Q: The target is a PA14 domain-containing protein from Fusarium, possibly just one domain of it, and the binder is a nanobody.

Target: MSSAQGFITSIQPGRFTATFNIDDSVYVFSGDVNPPTQPFQSNSATLEYNSVESLGGFQQFNGIIGSGNEVSFTFSDGTAIKGPLDIPVNPASQVSGTGSWSLN

Starting nanobody: EVQLVESGGGVVQPGRSLRLSCAASGFEFSRHIMHWVRQAPGKGLEWIGNIYAGGGTNYNPSLKSLVTISRDDSTNTLYLQMNSLRAEDTAIYYCARPPYYSPGPYDVEAFKYWGKGTLVTVSS

Where does the nanobody sit?

A: On a site made mostly of beta strands. Every structure here is computed, and every verdict on binding comes from a prediction of the interface, not a measurement. Numbering runs sequentially along each chain, with no antibody scheme.

In CDR1, R31 and I33 form backbone-to-backbone hydrogen bonds with target L103. R31 and H32 also rest against that leucine, while I33 meets target V28, S102 and N104. In CDR2, Y52 lies against target T17 and S30, and the backbones of A53, G54 and T57 hydrogen-bond to target S102, S100 and R15, respectively. In CDR3, P98 touches target N104, Y100 and Y101 touch target V26, and P103 touches target F7.

Q: Taking that as the working design, what does Y52M+G54K do?

A: Computed binding goes down, and the mutant has no reliable pose. Methionine removes the ring beside target T17 and S30, while lysine adds a long, charged chain where glycine bonds to target S100. Either could be responsible.

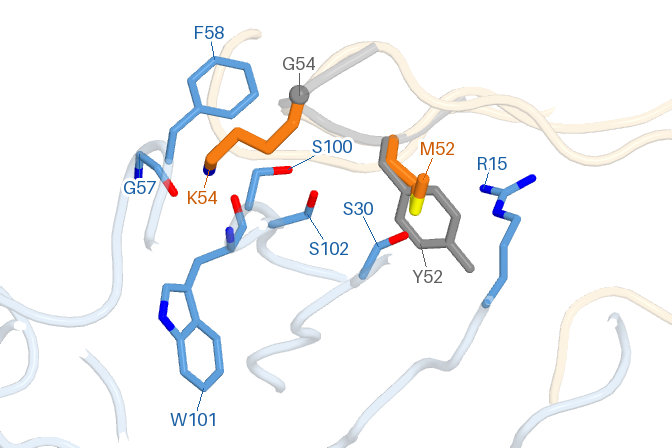
Y52M+G54K laid onto the earlier pose near target S30, F58 and S100, with old side chains gray, new ones orange and target residues blue. Here and below, any dashes link polar atoms that lie close in one sampled model; the description keeps to bonds found in a majority of the models.

Q: What about H32Y+A53Q?

A: The pair is expected to hurt. H32 lies against target L103 and A53 against target S102, and both replacements are larger. Crowding is plausible, though the mutant's placement is too uncertain to show it.

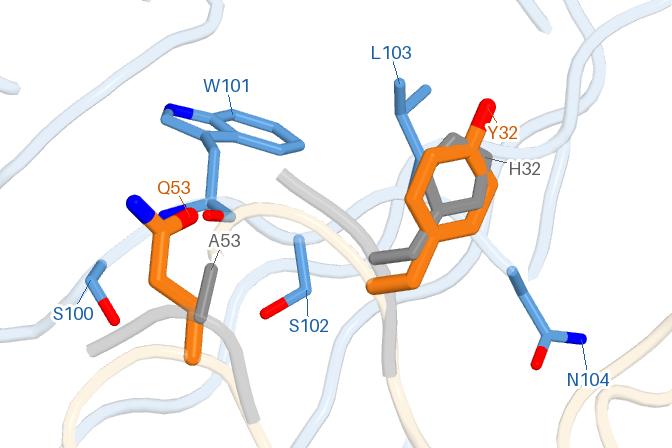
H32Y+A53Q beside target W101, S102 and L103.

Q: And R31I+Y101W?

A: The modelled interaction gets weaker. Isoleucine puts a short, branched chain in place of the arginine lying on target L103, and tryptophan enlarges the ring beside target V26. No dependable pose shows which matters.

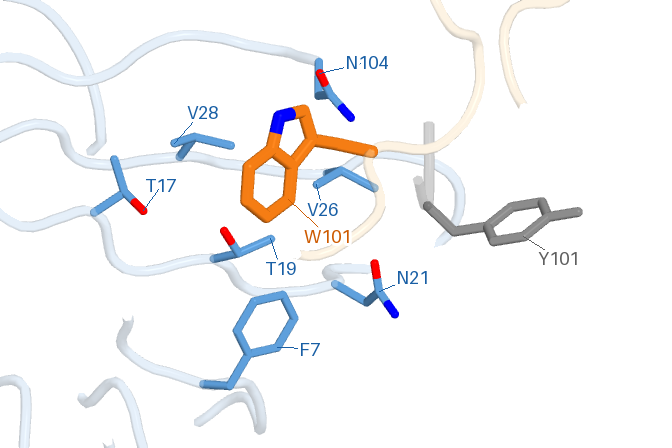
Y101W laid onto the earlier pose near target F7, T19 and V26.

Q: How does I33L+P103T fare?

A: It gives a predicted loss, with no trustworthy pose. Leucine moves the branch of a side chain fitted against target V28, S102 and N104. Threonine replaces the rigid proline ring on target F7 with something more polar. Either may spoil a fit that depends on shape.

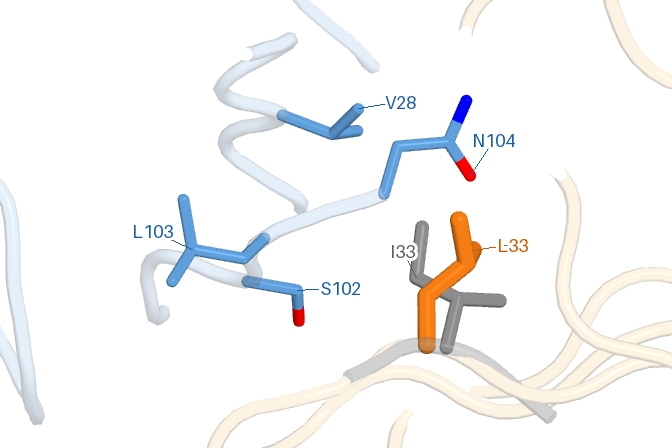
I33L among target V28, S102, L103 and N104.

Q: What happens with N58D+P105F?

A: Computed binding goes up, and this becomes the working design. N58 only grazes target Q12 and R15, whereas the similarly sized but negative D58 forms a salt bridge with that arginine. Binder position 105 has no steady contact before or after, and P103 loses its packing on target F7. The salt bridge is the likeliest explanation, although the edits are not separated.

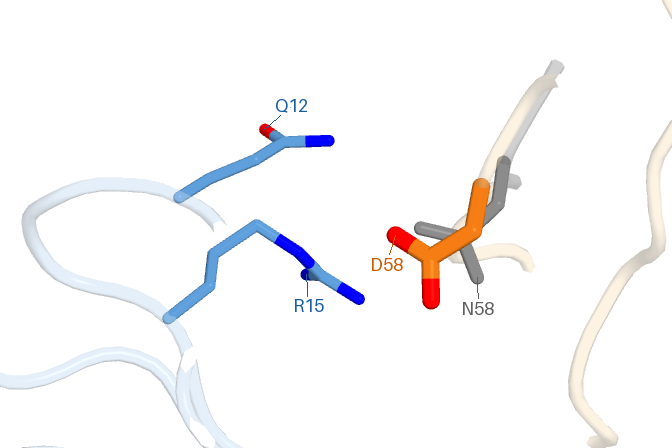
N58D beside target Q12 and R15.

Q: From there, what does A53G+G54H do?

A: It brings a large predicted loss. The edits remove the methyl group beside target S102 and add a ring where the backbone bonds to target S100. Glycine allows backbone shapes that other residues resist, so position 54 may need it, but the pose is too uncertain to tell.

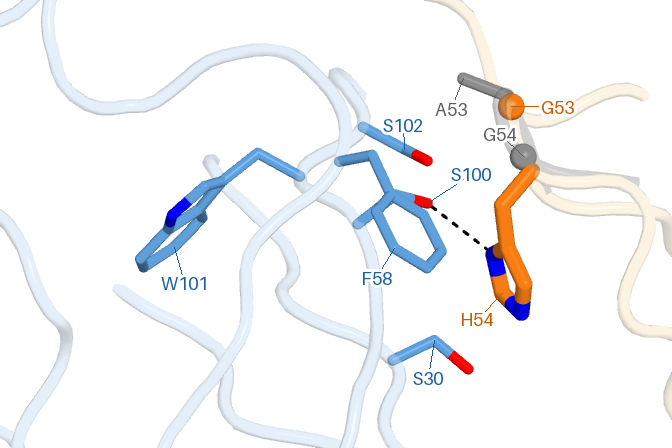
A53G+G54H near target F58, S100 and S102.

Q: And R31V+I33D?

A: The modelled interaction gets much weaker, and no reliable pose emerges. Both original residues pair their backbones with target L103. Valine shortens the reach of position 31, and aspartate brings charge to where isoleucine meets the nonpolar target V28. Burying that charge could be costly.

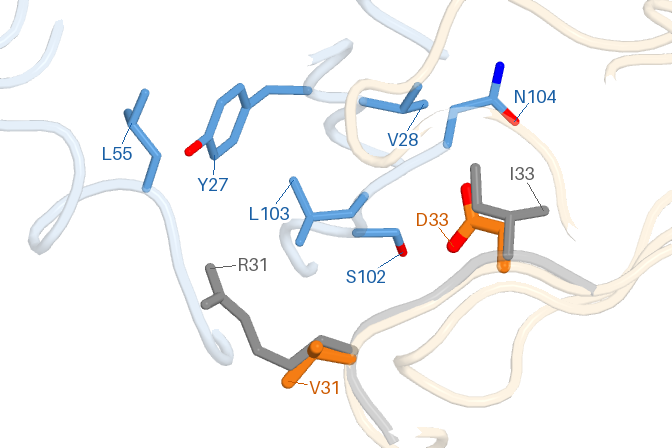
R31V+I33D laid onto the earlier pose near target V28, L55 and L103.

Q: What comes of Y52D+D58S?

A: Computed binding stays about level, so the working design stands. D52 takes over the salt bridge to target R15 and hydrogen-bonds to target S30 and S100, while S58 holds a hydrogen bond to the arginine. Binder W47 gains packing on target I11, and the P99 backbone bonds to target N104. However, the tyrosine's contact with target T17 goes, as do those of I33 with target V28 and S102. The changes appear to cancel.

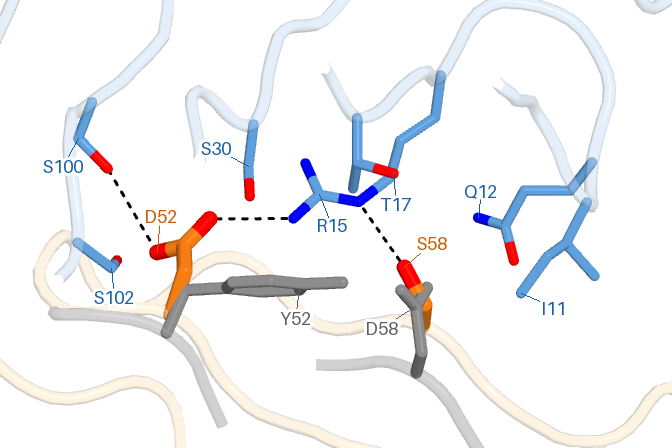
Y52D+D58S with target R15, T17, S30 and S100.

Q: How about Y52S+A53H?

A: This mutant is expected to hurt. S52 hardly reaches the target, while H53 keeps alanine's backbone bond and packing at target S102. The pose shifts: binder W47 meets target I11, and binder T57 and K64 bond to target Q12, but I33 leaves target V28. The new contacts apparently do not repay the lost packing.

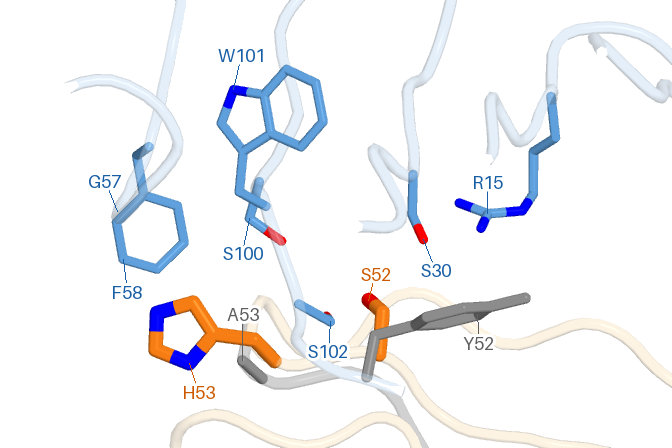
Y52S+A53H near target S30, S100 and S102.

Q: What does Y52H+P98H give?

A: Computed binding falls sharply. One histidine offers a smaller, more polar ring to target T17 and S30. The other replaces a proline that only brushes target N104 in the working design. Without a dependable pose, the contacts cannot explain the size of the drop.

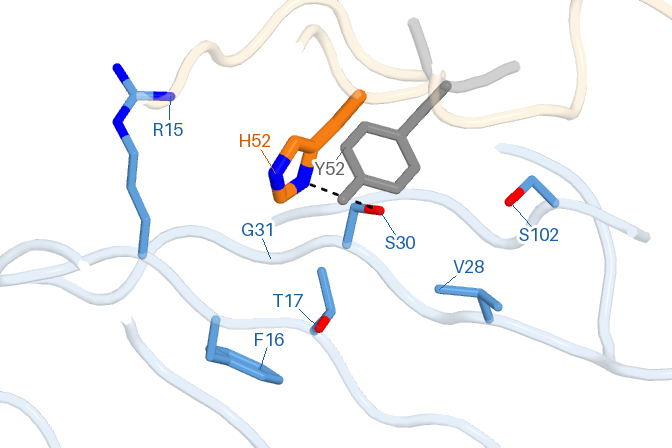
Y52H near target R15, T17 and S30.

Q: And R31F+H32W?

A: A large predicted loss follows. Both original residues lean on target L103, and two bulky aromatics may not fit there while preserving the backbone pairing. That remains an inference, since the mutant cannot be placed with confidence.

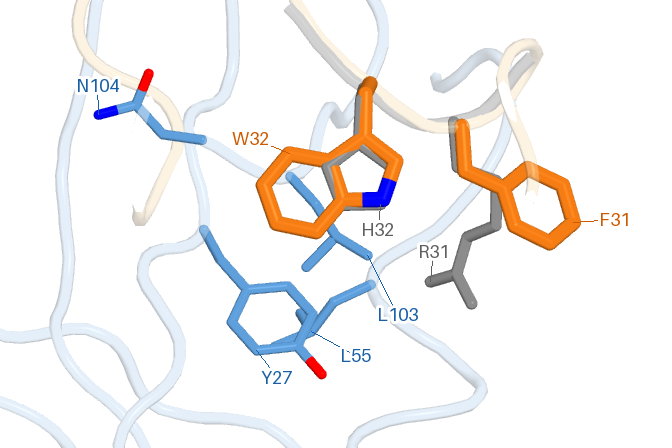
R31F+H32W laid onto the earlier pose near target Y27, L55 and L103.

Q: What is the result of I33V+Y52N?

A: The modelled interaction weakens. V33 keeps the backbone bond to target L103 but, one carbon smaller, loses the packing on target V28, S102 and N104. N52 hydrogen-bonds to target S30 in place of the tyrosine's broader contact. Hydrogen bonds alone seem unable to make up for the surface given away here.

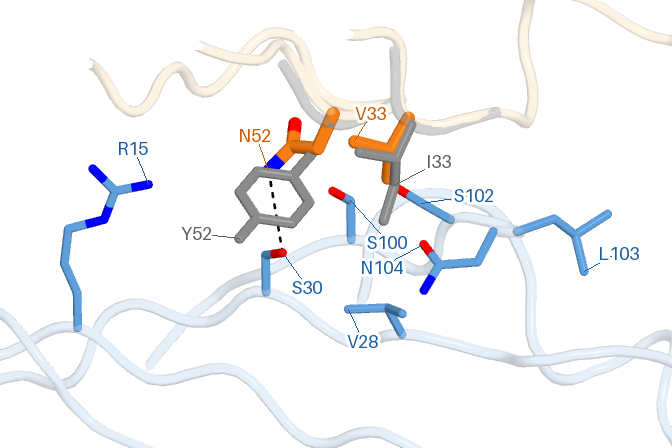
I33V+Y52N with target V28, S30, S102 and L103.

Q: What about P99G+Y100A?

A: Computed binding rises sharply, and both edits enter the working design. Neither P99 nor Y100 has a steady target contact just before the change. Afterwards, G99 skims target N104 and A100 skims target D24, V26 and N104, while I33 loses its packing on target N104. These contacts do not explain so large a gain. Perhaps shedding a rigid proline and a bulky ring lets CDR3 settle more comfortably.

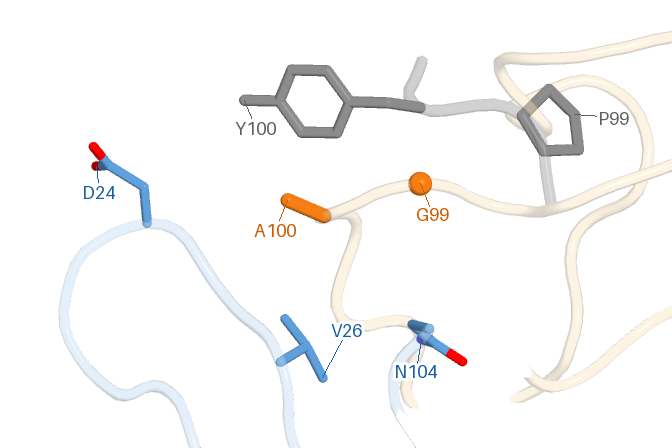
P99G+Y100A near target D24, V26 and N104, with the old binder laid onto the new pose.

Q: And P98S+S102M in the nanobody?

A: The pair is expected to help, and it is carried forward. S98 touches target N104 more lightly than the proline does by this stage, and M102 only grazes target F7. The new contacts arise nearby: binder R97 bonds to the backbone of target N104, the A100 backbone bonds to that same residue, and Y101 packs against target T19. The benefit may therefore come through the loop's shape.

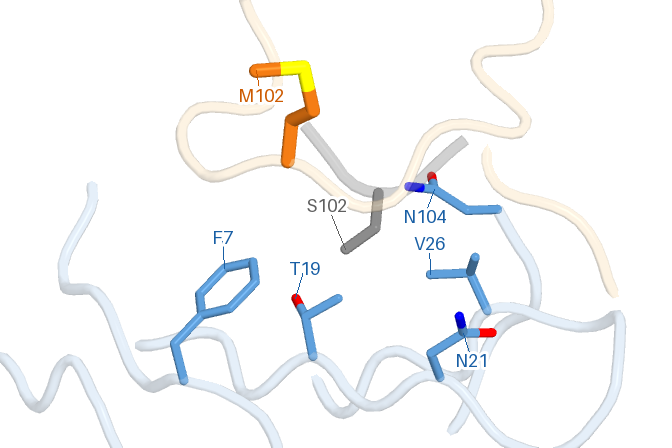
Binder edit S102M near target F7, T19, N21 and V26.

Q: How does Y52A+F105V compare?

A: Computed binding drops. In the working design, Y52 covers target T17 and S30, and F105 now rests on target I11. A52 makes only glancing contact with target S30 and S102, as does V105 with target I11. Both smaller side chains probably leave useful surface uncovered.

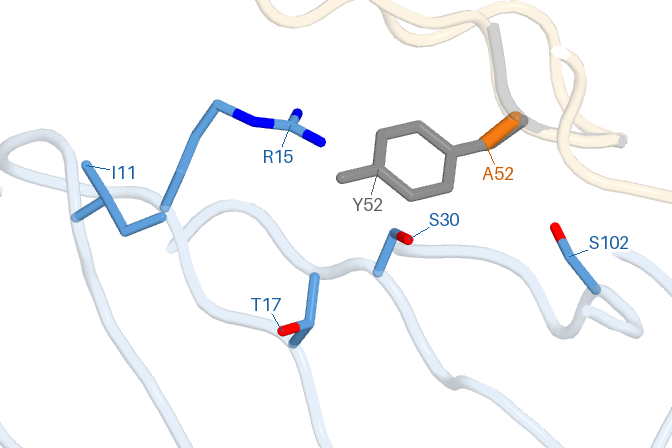
Y52A near target T17, S30 and S102.

Q: What does I33L+A53K do?

A: It is expected to hurt badly. L33 keeps isoleucine's contacts and adds target N104, while K53 keeps alanine's and adds a backbone bond to target S100. Binder S98 gains a bond to target N104 and Y101 reaches target G6, although R97 loses its bond to target N104. The contacts do not account for the result, and more of them need not mean a better fit.

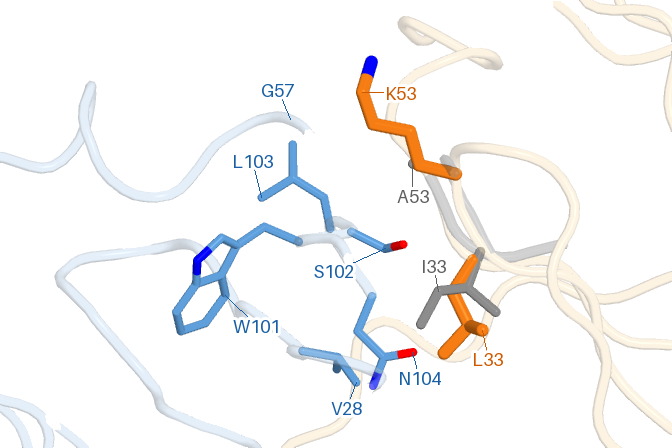
I33L+A53K among target V28, S102, L103 and N104.

Q: And M102S+G104Y?

A: The modelled interaction is essentially unchanged, so neither edit is kept. Serine, like methionine, only brushes target F7, and binder position 104 has no steady contact either way. New hydrogen bonds from S98 to target N104 and from Y101 to the backbone of target Q5 bring no evident advantage.

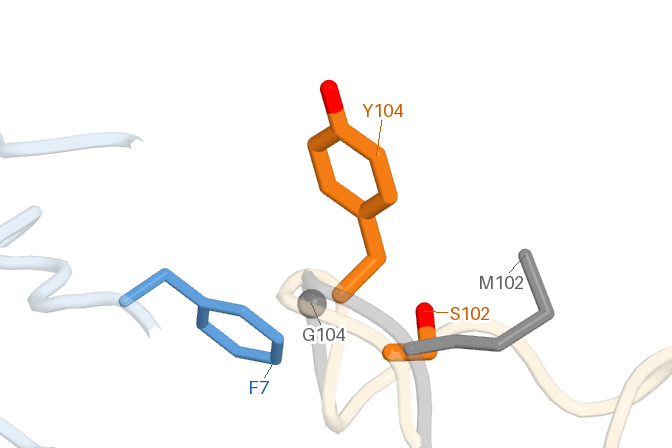
M102S+G104Y shown with target F7.

Q: What happens with M102L+P103W?

A: Computed binding holds about steady, and the working design stays. L102 still scarcely reaches target F7. P103 is by now back against that ring, and W103 keeps the contact while spreading onto target Q41, S42 and N43. There seems to be room for bulk here, but little reward.

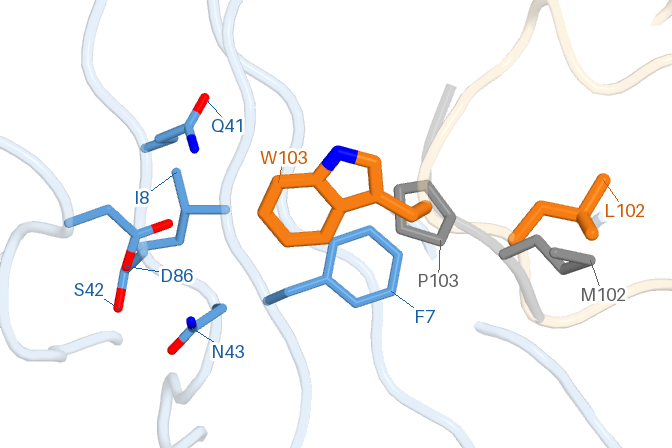
M102L+P103W near target F7, Q41, S42 and N43.

Q: What about G56I+A100P?

A: The predicted loss is large. I56 only skims target R15, S30 and D32, where glycine has no steady contact. P100 loses alanine's backbone bond to target N104. Binder I33 and G99 pick up contacts with that asparagine, but R97 loses its bond to it, and Y101 leaves target F20 and N21. Proline restricts the backbone and lacks an amide hydrogen, so it may distort CDR3, though G56I could contribute.

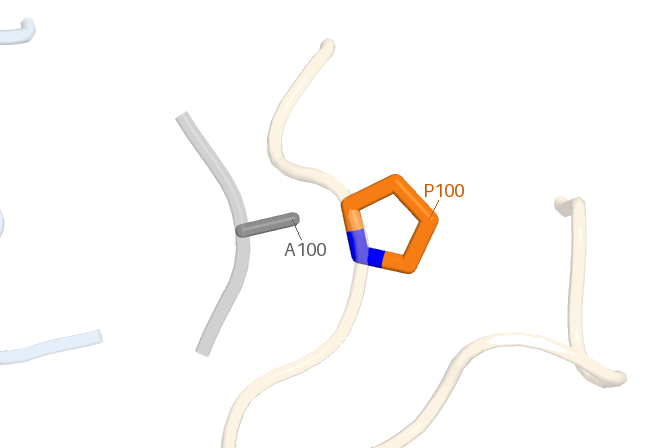
A100P, with no target residue close enough to be drawn.

Q: Which design comes out best overall?

A: The one carrying N58D+P98S+P99G+Y100A+S102M+P105F. Its computed binding is far stronger than the start's, and its interface is predicted with confidence.

Final nanobody: EVQLVESGGGVVQPGRSLRLSCAASGFEFSRHIMHWVRQAPGKGLEWIGNIYAGGGTDYNPSLKSLVTISRDDSTNTLYLQMNSLRAEDTAIYYCARSGAYMPGFYDVEAFKYWGKGTLVTVSS

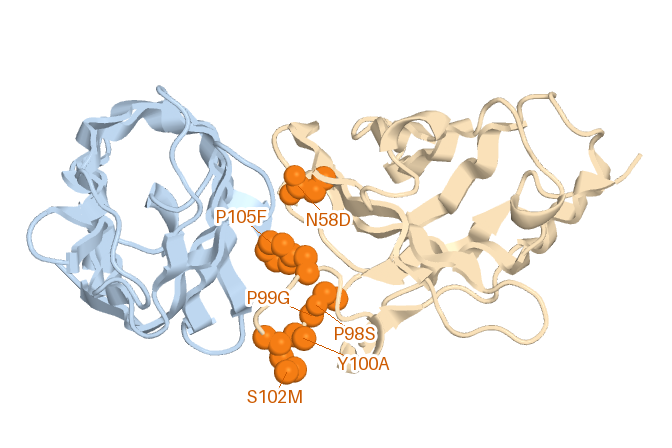
The whole final complex, with the target pale blue, the binder pale orange and side chains that differ from the start as orange spheres.

Q: So what does this target want from a binder?

A: The predictions favor preserving the fit along target S100 to L103. That means R31 and H32 against the leucine, a nonpolar I33 reaching target V28, and small A53 and G54 making backbone bonds. They also favor an acidic side chain near target R15, supplied by D58, alongside Y52 on target T17 and S30. Aspartate at binder position 52, paired with S58, does about as well.

In CDR3, they favor small residues at 98 to 100, in a loop where R97 and the A100 backbone bond to target N104. Aromatic Y101 spreads over target F7, T19, F20, N21 and V26, while P103 meets target F7 and F105 meets target I11. Binder positions 102 to 104 look tolerant of change.

The predictions disfavor mutants that alter binder positions 31 to 33, add bulk at 53 or 54, replace Y52 with an uncharged residue, or put proline at 100. Because every mutant carries two edits, these preferences are firmer for the pairs than for any single position.